Designing a minibinder against an Xre/MbcA/ParS-like antitoxin domain

The target is a Marinobacter protein containing an antitoxin Xre/MbcA/ParS-like toxin-binding domain. Its site is mostly helical and mixes hydrophobic, polar and charged side chains.

Target sequence: MSSESTDRTLTQNDQIGLRTVIRIMDKWGLDTACQAQLIHVDSETLSSPQSLPCFNNEQRSRVSYLLNIHASLRDLFQNPENQYGFMSAVNHNPPFYGQSPLDLILSGEPSALKEVFYHLERVKYGQ

Starting binder, 90 residues: MTNEERNELLDKFFEKLEKMSKEEKIEALKAVLKEAKSLLLRYILYVRPEIDVDDLFEDDDEIPTGENGYEASEEEMEKFFEAIQKVVNA

The predicted pose of the binder on its target:
Amino acid sequence: MSSESTDRTLTQNDQIGLRTVIRIMDKWGLDTACQAQLIHVDSETLSSPQSLPCFNNEQRSRVSYLLNIHASLRDLFQNPENQYGFMSAVNHNPPFYGQSPLDLILSGEPSALKEVFYHLERVKYGQ
Amino acid sequence: MTNEERNELLDKFFEKLEKMSKEEKIEALKAVLKEAKSLLLRYILYVRPEIDVDDLFEDDDEIPTGENGYEASEEEMEKFFEAIQKVVNA
């Protein structure tokens, strides 16, 4: 009985999450192929988020990290130009070592999103 | 309200926002933000390139970060979409 209601809530969360990270990734300048690669969905799903039944755990984790990366950027920077610009700028600190955060998250490294998020959280708290 | 109805309502809300002046957008977004406590719902509202996020903050607005606060509960969804409906119907 209650599992069907829980499933509808999960579906709605995942569909809204997908719509939101598409907009974030658009602002980062990622084309459709890069967006699909980053969150492990096909291009048809990107064009029709309302048809998503639910994410698998890997997809949901990637979407969650993207939301949290953007939230951390917003905490660190006062204006949108710097928030989105951080992702494309070459960064010499670990874990970037001379590549941009976008380069790192598109590298195919499975932990890349987590590494970017934790880097931002360390910067936010002065570590 | 079904997920399909919620999706349509959200689309109508953003269509209406596109027609509003900057001041009207800010007021509509503030009205809905009162019901958006999760990271998820706040960020669907904040990812608008034409609006400075500083214009949307009130003194008591804290947006959760980290793993906490990503997902919206069904109760939050209901309140959020009630607020969206009021803006669409206005």
């Amino acid at each position: 009985m209650s599992s069907e209601s829980t499933d509808r809530t999960l579906t709605q969360n995942d569909q809204i999450g997908l719509r939101t990270v598409i907009r974030i990734m658009d602002k980062w300048g990622l084309d459709t192929a890069c967006q699909a690669q980053l969150i492990h969905v096909d291009s048809e799903t990107l064009s029709s988020p309302q048809s998503l039944p639910c994410f698998n755990n890997e997809q949901r984790s990637r979407v969650s990290y993207l939301l949290n990366i953007h939230a951390s950027l917003r905490d660190l920077f006062q204006n949108p130009e710097n928030q989105y610009g951080f992702m494309s700028a070459v960064n010499h600190n670990p874990p970037f070592y001379g590549q941009s955060p976008l380069d790192l998250i598109l590298s195919g490294e499975p932990s890349a999103l987590k590494e970017v998020f934790y880097h931002l959280e360390r910067v936010k708290y002065g570590q | 309200m079904t997920n399909e109805e919620r999706n349509e309502l959200l689309d109508k809300f953003f269509e209406k926002l596109e027609k509003m002046s900057k001041e009207e957008k800010i007021e509509a977004l503030k009205a809905v933000l009162k019901e958006a406590k999760s990271l998820l719902l706040r960020y669907i509202l904040y990812v608008r390139p034409e609006i400075d996020v500083d214009d949307l903050f009130e003194d008591d607005d804290e947006i959760p970060t980290g793993e906490n606060g990503y997902e919206a509960s069904e109760e939050e969804m209901e309140k959020f979409f009630e607020a969206i409906q009021k803006v669409v119907n206005a």

In the starting complex, the binder's first, third and fourth helices and its loops meet target residues from Arg8 to Lys27 and from Leu67 to Arg74. All structures and outcomes here are computational predictions, untested by experiment. Each variant is made from, and compared with, the best design so far, called the working design.

1. Next to the starting design, the threonine 65 to glutamate variant is predicted to bind the target better. The binder's Thr65, in a loop, only grazes target Asn68, Asp75 and Lys124, and the glutamate makes no lasting contact, so the contacts do not explain the gain. Glu65 enters the working design.

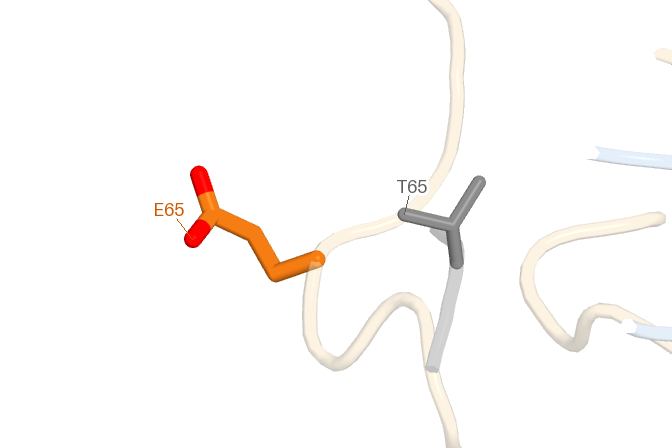
Threonine 65 to glutamate, with the old side chain in gray and the new in orange; target residues, blue in the close-ups, are too distant to appear here. Throughout, dashed lines are the polar contacts of just the one model drawn; the discussion ignores those that don't recur across predictions.

2. All told, the variant combining asparagine 3 to glutamate and leucine 39 to proline is predicted to bind much more weakly. Asn3, in the binder's first helix, hydrogen-bonds to the backbone of target Arg8 and touches Gln12, while Leu39, in the third, rests against target Leu67. The variant cannot be placed reliably on the target. Proline may disrupt the helix, but either edit could be responsible.

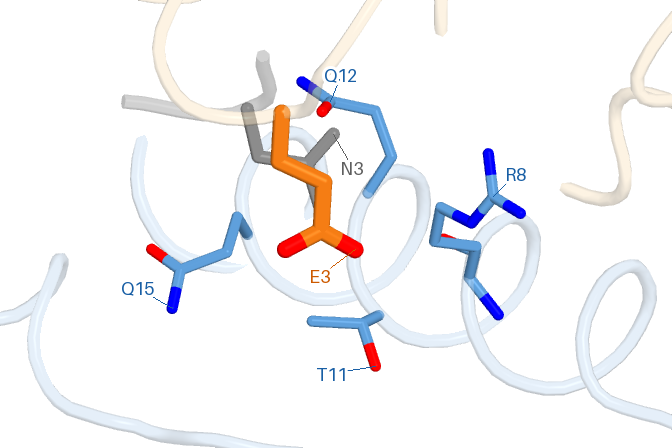
Asparagine 3 to glutamate, with target Arg8, Thr11, Gln12 and Gln15.

3. The isoleucine 44 to glutamate variant's predicted engagement with the target falls sharply. Ile44, in the binder's third helix, lies against target Ile16, and with glutamate no dependable complex emerges. In this background, trading a hydrophobic contact for a charge appears costly.

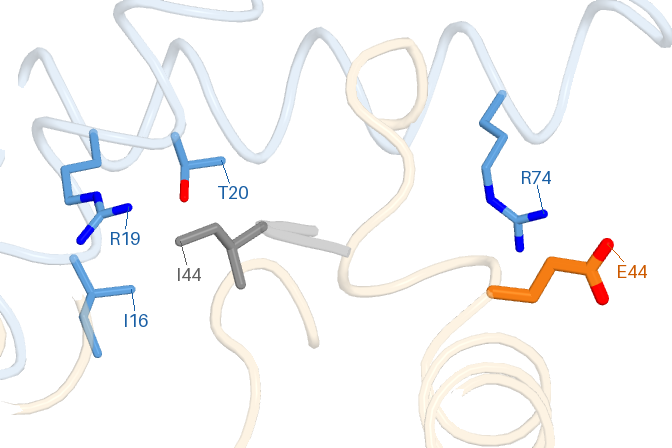
Isoleucine 44 to glutamate, overlaid on the earlier pose, with target Ile16, Arg19, Thr20 and Arg74.

4. As for tyrosine 70 to phenylalanine, the binder ends up with far worse predicted binding. This loop tyrosine hydrogen-bonds to target Asp14 and touches Arg60 and Leu67. Phenylalanine lacks only the hydroxyl, yet leaves the binder's placement uncertain, which suggests that the polar tip matters.

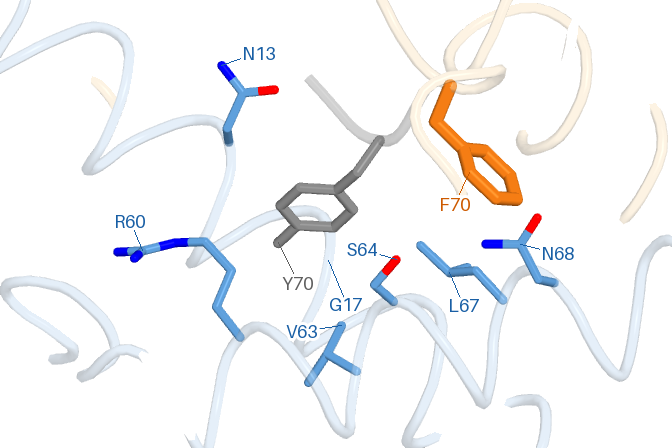
Tyrosine 70 to phenylalanine, overlaid on the earlier pose, with target Asn13, Arg60, Ser64 and Leu67.

5. If we introduce asparagine 3 to glutamine and tyrosine 43 to tryptophan, we see much looser predicted binding. The binder's Tyr43, in the third helix, sits against target His70, Ala71 and Arg74 and hydrogen-bonds to that arginine. The variant has no convincing bound position. The larger ring may fit poorly, or the longer amide may miss the backbone of target Arg8; the effects cannot be separated.

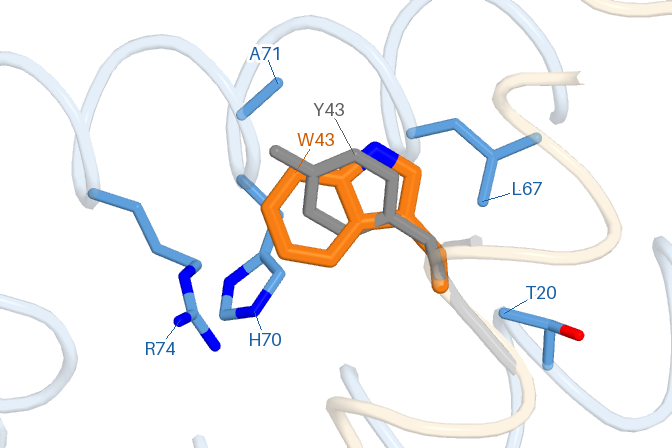
Tyrosine 43 to tryptophan, with target Leu67, His70, Ala71 and Arg74.

6. Next to the working design, the leucine 40 to phenylalanine variant is predicted to bind far worse. Leu40, in the binder's third helix, fits against target Asn13 and Ile16. Phenylalanine yields no reliable complex, perhaps because this space cannot take a rigid aromatic ring.

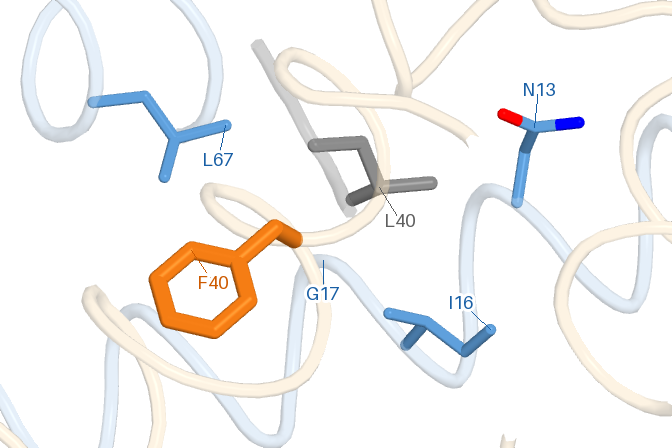
Leucine 40 to phenylalanine, overlaid on the earlier pose, with target Asn13, Ile16, Gly17 and Leu67.

7. All told, the variant combining isoleucine 44 to glutamate and proline 49 to alanine is predicted to bind more strongly. The binder's Glu44 keeps the contact with target Ile16 and adds a hydrogen bond to Thr20. Neither proline nor alanine at position 49, at the end of the third helix, holds a steady contact. Elsewhere, binder Glu50 reaches target Lys27, Arg48 comes near the similarly charged Arg19, and Phe81 leaves Ile16. Since Glu44 alone fares badly in variant 3, removing the proline may let the helix adjust to accommodate it. Both edits are carried forward.

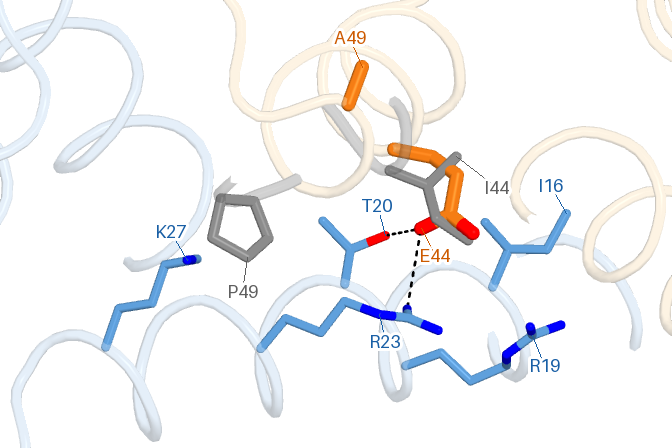
Isoleucine 44 to glutamate and proline 49 to alanine, with target Ile16, Arg19, Thr20, Arg23 and Lys27.

8. With leucine 40 to phenylalanine and phenylalanine 81 to methionine, predicted engagement with the target fades markedly, and the binder finds no settled position. Phe81, in its fourth helix, only brushes target Ile16, whereas Leu40 lies against both Asn13 and Ile16. Variant 6 makes Phe40 the likelier cause, though Met81 is not tested alone.

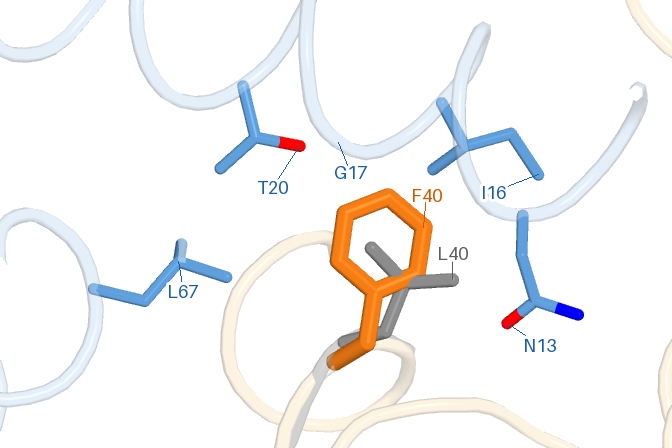
Leucine 40 to phenylalanine, overlaid on the earlier pose, with target Asn13, Ile16, Gly17 and Thr20.

9. As for alanine 72 to methionine, the binder ends up binding far worse in the prediction, with no trustworthy placement. This loop alanine hydrogen-bonds through its backbone to target Asn13. Methionine has the same backbone groups, so its bulk may prevent the close approach that the bond requires.

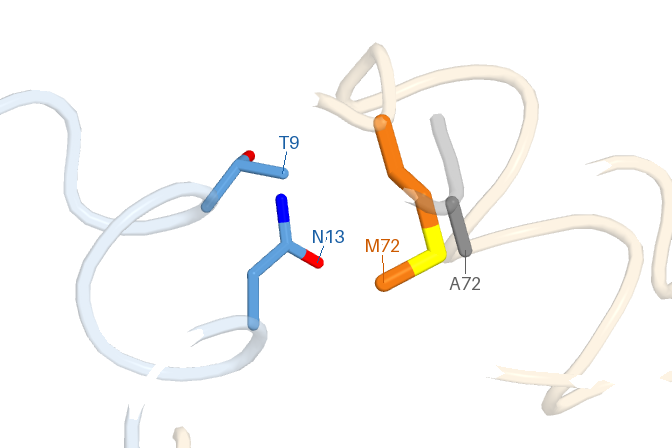
Alanine 72 to methionine, with target Thr9 and Asn13.

10. If we return glutamate 44 to isoleucine, we see much looser predicted binding. Isoleucine still touches target Ile16 but cannot hydrogen-bond to Thr20. The binder also loses the contacts of Met1 with target Arg8, Glu50 with Lys27 and Glu71 with Asn13. Ala49 alone therefore does not deliver the gain of variant 7, and the two edits appear to depend on each other.

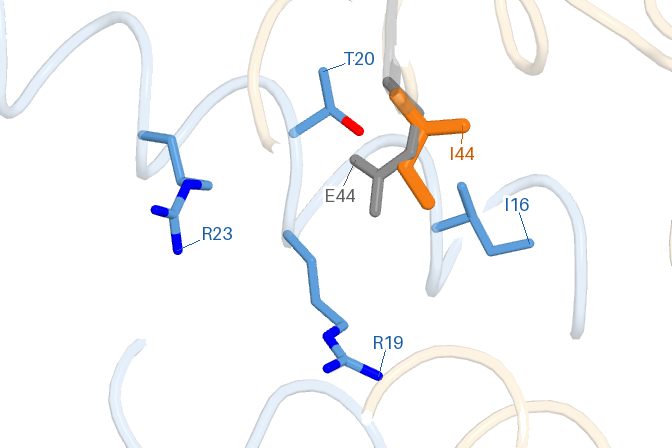
Glutamate 44 to isoleucine, with target Ile16, Arg19, Thr20 and Arg23.

11. Next to the working design, the leucine 41 to methionine variant is predicted to bind far worse, and its position on the target is unresolved. The binder's Leu41 makes only marginal contact with target Ile16, too little to explain the loss. It may instead help hold the third helix in place.

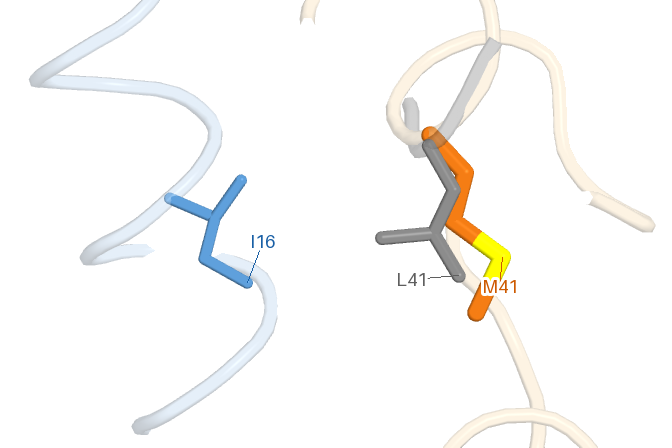
Leucine 41 to methionine, overlaid on the earlier pose, with target Ile16.

12. All told, the asparagine 3 to aspartate variant is predicted to bind much more weakly. Aspartate still touches target Gln12 but loses the contact with Arg8, including the hydrogen bond to its backbone. Binder Met1 also releases that backbone, and Glu50 leaves target Lys27. Asparagine's amide can donate a hydrogen bond and a carboxylate cannot, which may explain the loss.

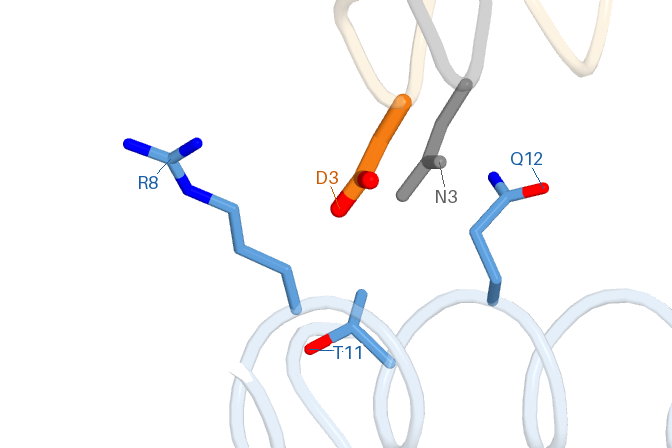
Asparagine 3 to aspartate, with target Arg8, Thr11 and Gln12.

13. The arginine 48 to lysine variant's predicted engagement with the target fades. Arg48, in the binder's third helix, leans on target Arg23, with its positive charge near both Arg19 and Arg23. Lysine still touches Arg23 and keeps a positive charge near Arg19. Binder Leu10 and Glu44 gain interactions with target Arg19, and Phe81 with Ile16, so the contacts leave the decline unexplained.

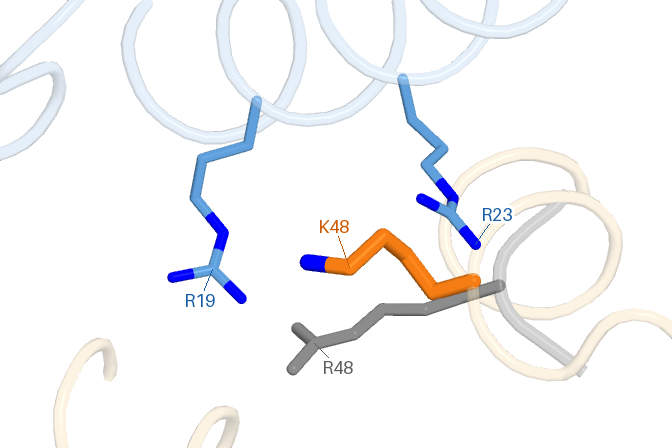
Arginine 48 to lysine, with target Arg19 and Arg23.

14. As for asparagine 3 to serine with leucine 40 to isoleucine, the binder ends up with worse predicted binding. Its Ser3 hydrogen-bonds to target Gln12 instead of the Arg8 backbone. Ile40 keeps target Ile16 but exchanges Asn13 for Gly17. Either shift could account for the decline.

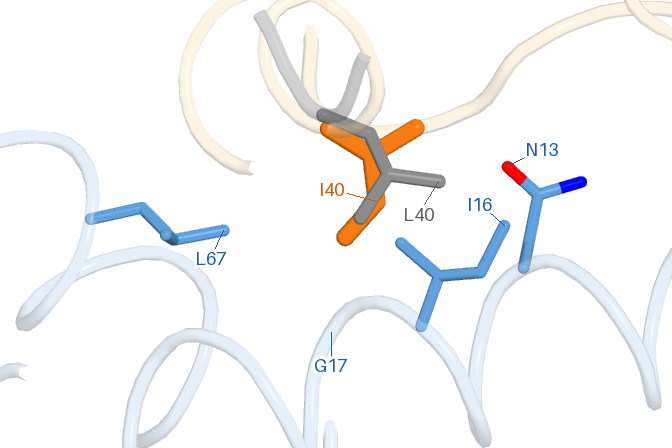
Leucine 40 to isoleucine, with target Asn13, Ile16, Gly17 and Leu67.

15. If we introduce glutamate 44 to proline and alanine 72 to phenylalanine, we see much looser predicted binding and no credible complex. Proline cannot reproduce the hydrogen bond to target Thr20 and may distort the binder's third helix. Phenylalanine adds bulk beside target Asn13, as methionine does in variant 9. Neither edit can be singled out.

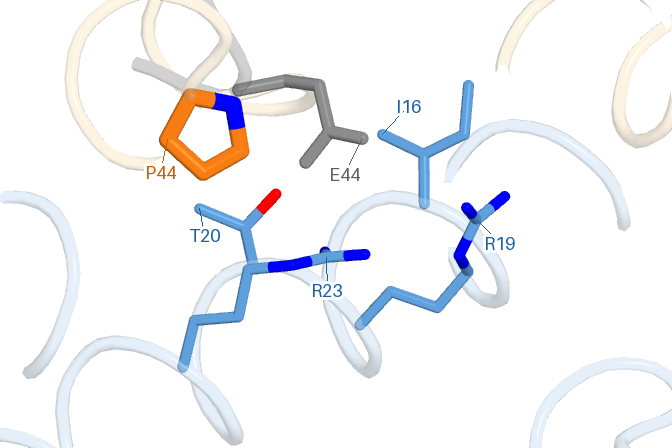
Glutamate 44 to proline, overlaid on the earlier pose, with target Ile16, Arg19, Thr20 and Arg23.

16. Next to the working design, the tyrosine 46 to tryptophan variant is predicted to bind worse. Either ring, projecting from the binder's third helix, rests against target Arg74. Elsewhere, binder Glu71 gains a salt bridge to target Arg60 but approaches the negative Asp14. These mixed changes offer no clear explanation.

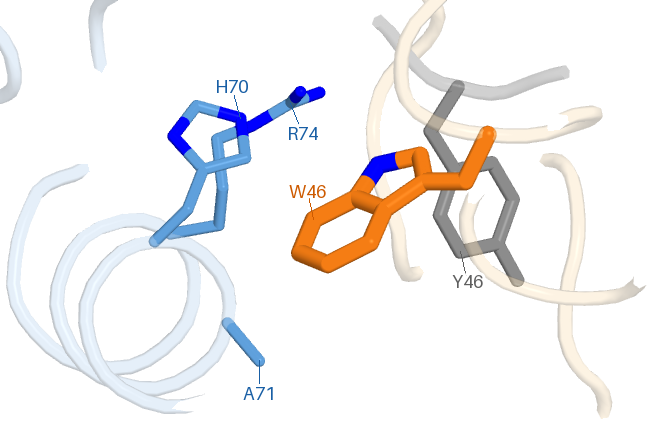
Tyrosine 46 to tryptophan, with target His70, Ala71 and Arg74.

17. All told, the variant combining leucine 10 to tyrosine and glutamate 74 to valine is predicted to bind much more weakly. Tyr10, in the binder's first helix, meets target Arg19 more fully than leucine does. Val74, in the fourth, touches target Met1 and Thr9 but forfeits glutamate's salt bridge to Arg8 and hydrogen bond to Thr9. Binder Glu44 replaces Asp11 as the salt-bridge partner of target Arg19, and binder Met1 releases Arg8. The lost polar bonds are a plausible cause, although neither edit is isolated.

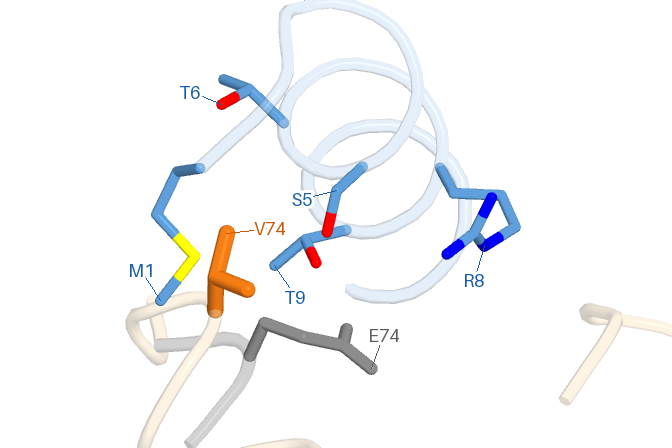
Glutamate 74 to valine, with target Met1, Arg8 and Thr9.

18. The arginine 48 to methionine variant's predicted engagement with the target intensifies. Methionine preserves the contact with target Arg23 without placing a positive charge beside it or Arg19. Binder Leu10 and Leu41 now settle against target Ile16, and Glu44 against Arg19, although Glu71 leaves Asn13. Since lysine brings no benefit here, relief of charge repulsion is a reasonable inference. Met48 joins the working design.

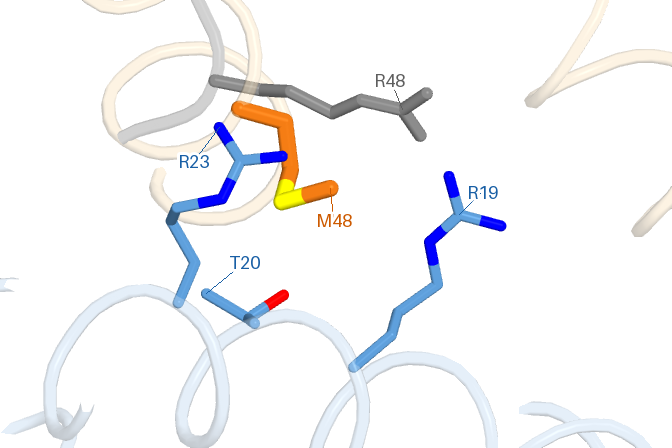
Arginine 48 to methionine, with target Arg19, Thr20 and Arg23.

19. As for arginine 6 to proline with glutamate 74 to alanine, the binder ends up with worse predicted binding. Pro6, in its first helix, still touches target Gln12 and removes a positive charge near Arg8. Ala74 touches target Thr9 but loses glutamate's polar bonds to Thr9 and Arg8. Binder Met1 and Asn3 also release the Arg8 backbone, and Asn3 leaves Gln12. Helix distortion and the missing carboxylate could each contribute.

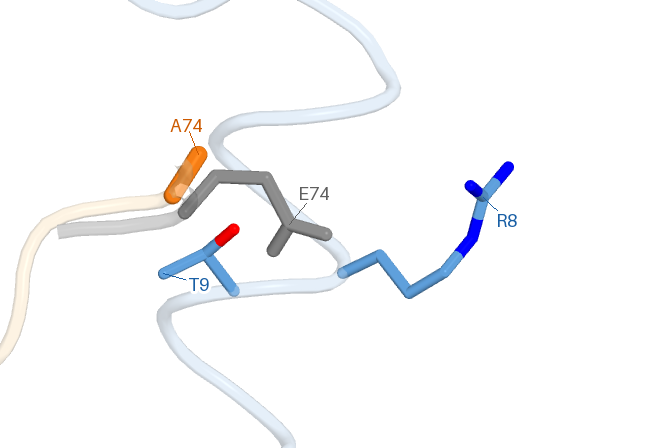
Glutamate 74 to alanine, with target Arg8 and Thr9.

The best design overall is variant 18, which carries glutamate 44, methionine 48, alanine 49 and glutamate 65. It is predicted to bind far better than the starting design, and its interface is modelled with confidence.

Final sequence: MTNEERNELLDKFFEKLEKMSKEEKIEALKAVLKEAKSLLLRYELYVMAEIDVDDLFEDDDEIPEGENGYEASEEEMEKFFEAIQKVVNA

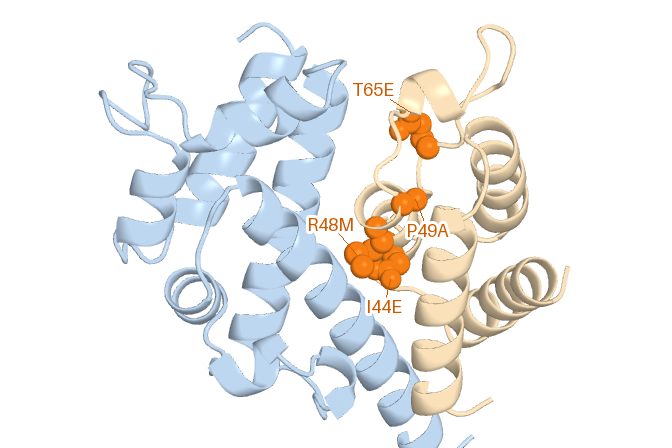
The whole final complex, with the target in pale blue, the binder in pale orange and the side chains that differ from the start as orange spheres.

The predictions favor a close-fitting hydrophobic core. Binder Leu10, Leu40, Leu41 and Met77 gather around target Ile16, while Leu39, Tyr43, Tyr46 and Tyr70 cover the surface from target Ser64 to Arg74. Leucine is preferred at positions 40 and 41, tyrosine at 46 and 70, and a small residue at 72, whose backbone meets target Asn13.

Beside the target's basic Arg19, Arg23 and Lys27, the predictions favor acidic or neutral partners. Binder Asp11 and Glu44 pair with Arg19, Glu50 pairs with Arg23 and Lys27, and uncharged Met48 lies against Arg23. Glu44 also hydrogen-bonds to target Thr20, but helps only when accompanied by Ala49. Near target Arg8 and Thr9, the favored residues are asparagine at binder position 3 and, less certainly, glutamate at 74. Glu65 is favored for reasons that remain unclear, as it ends up near the target's similarly charged Asp75.

The predictions argue against extra bulk at binder positions 40, 46 and 72, a positive charge at 48, aspartate at 3 and loss of the hydroxyl at 70. New prolines within helices also look unfavorable, although each appears only alongside another edit.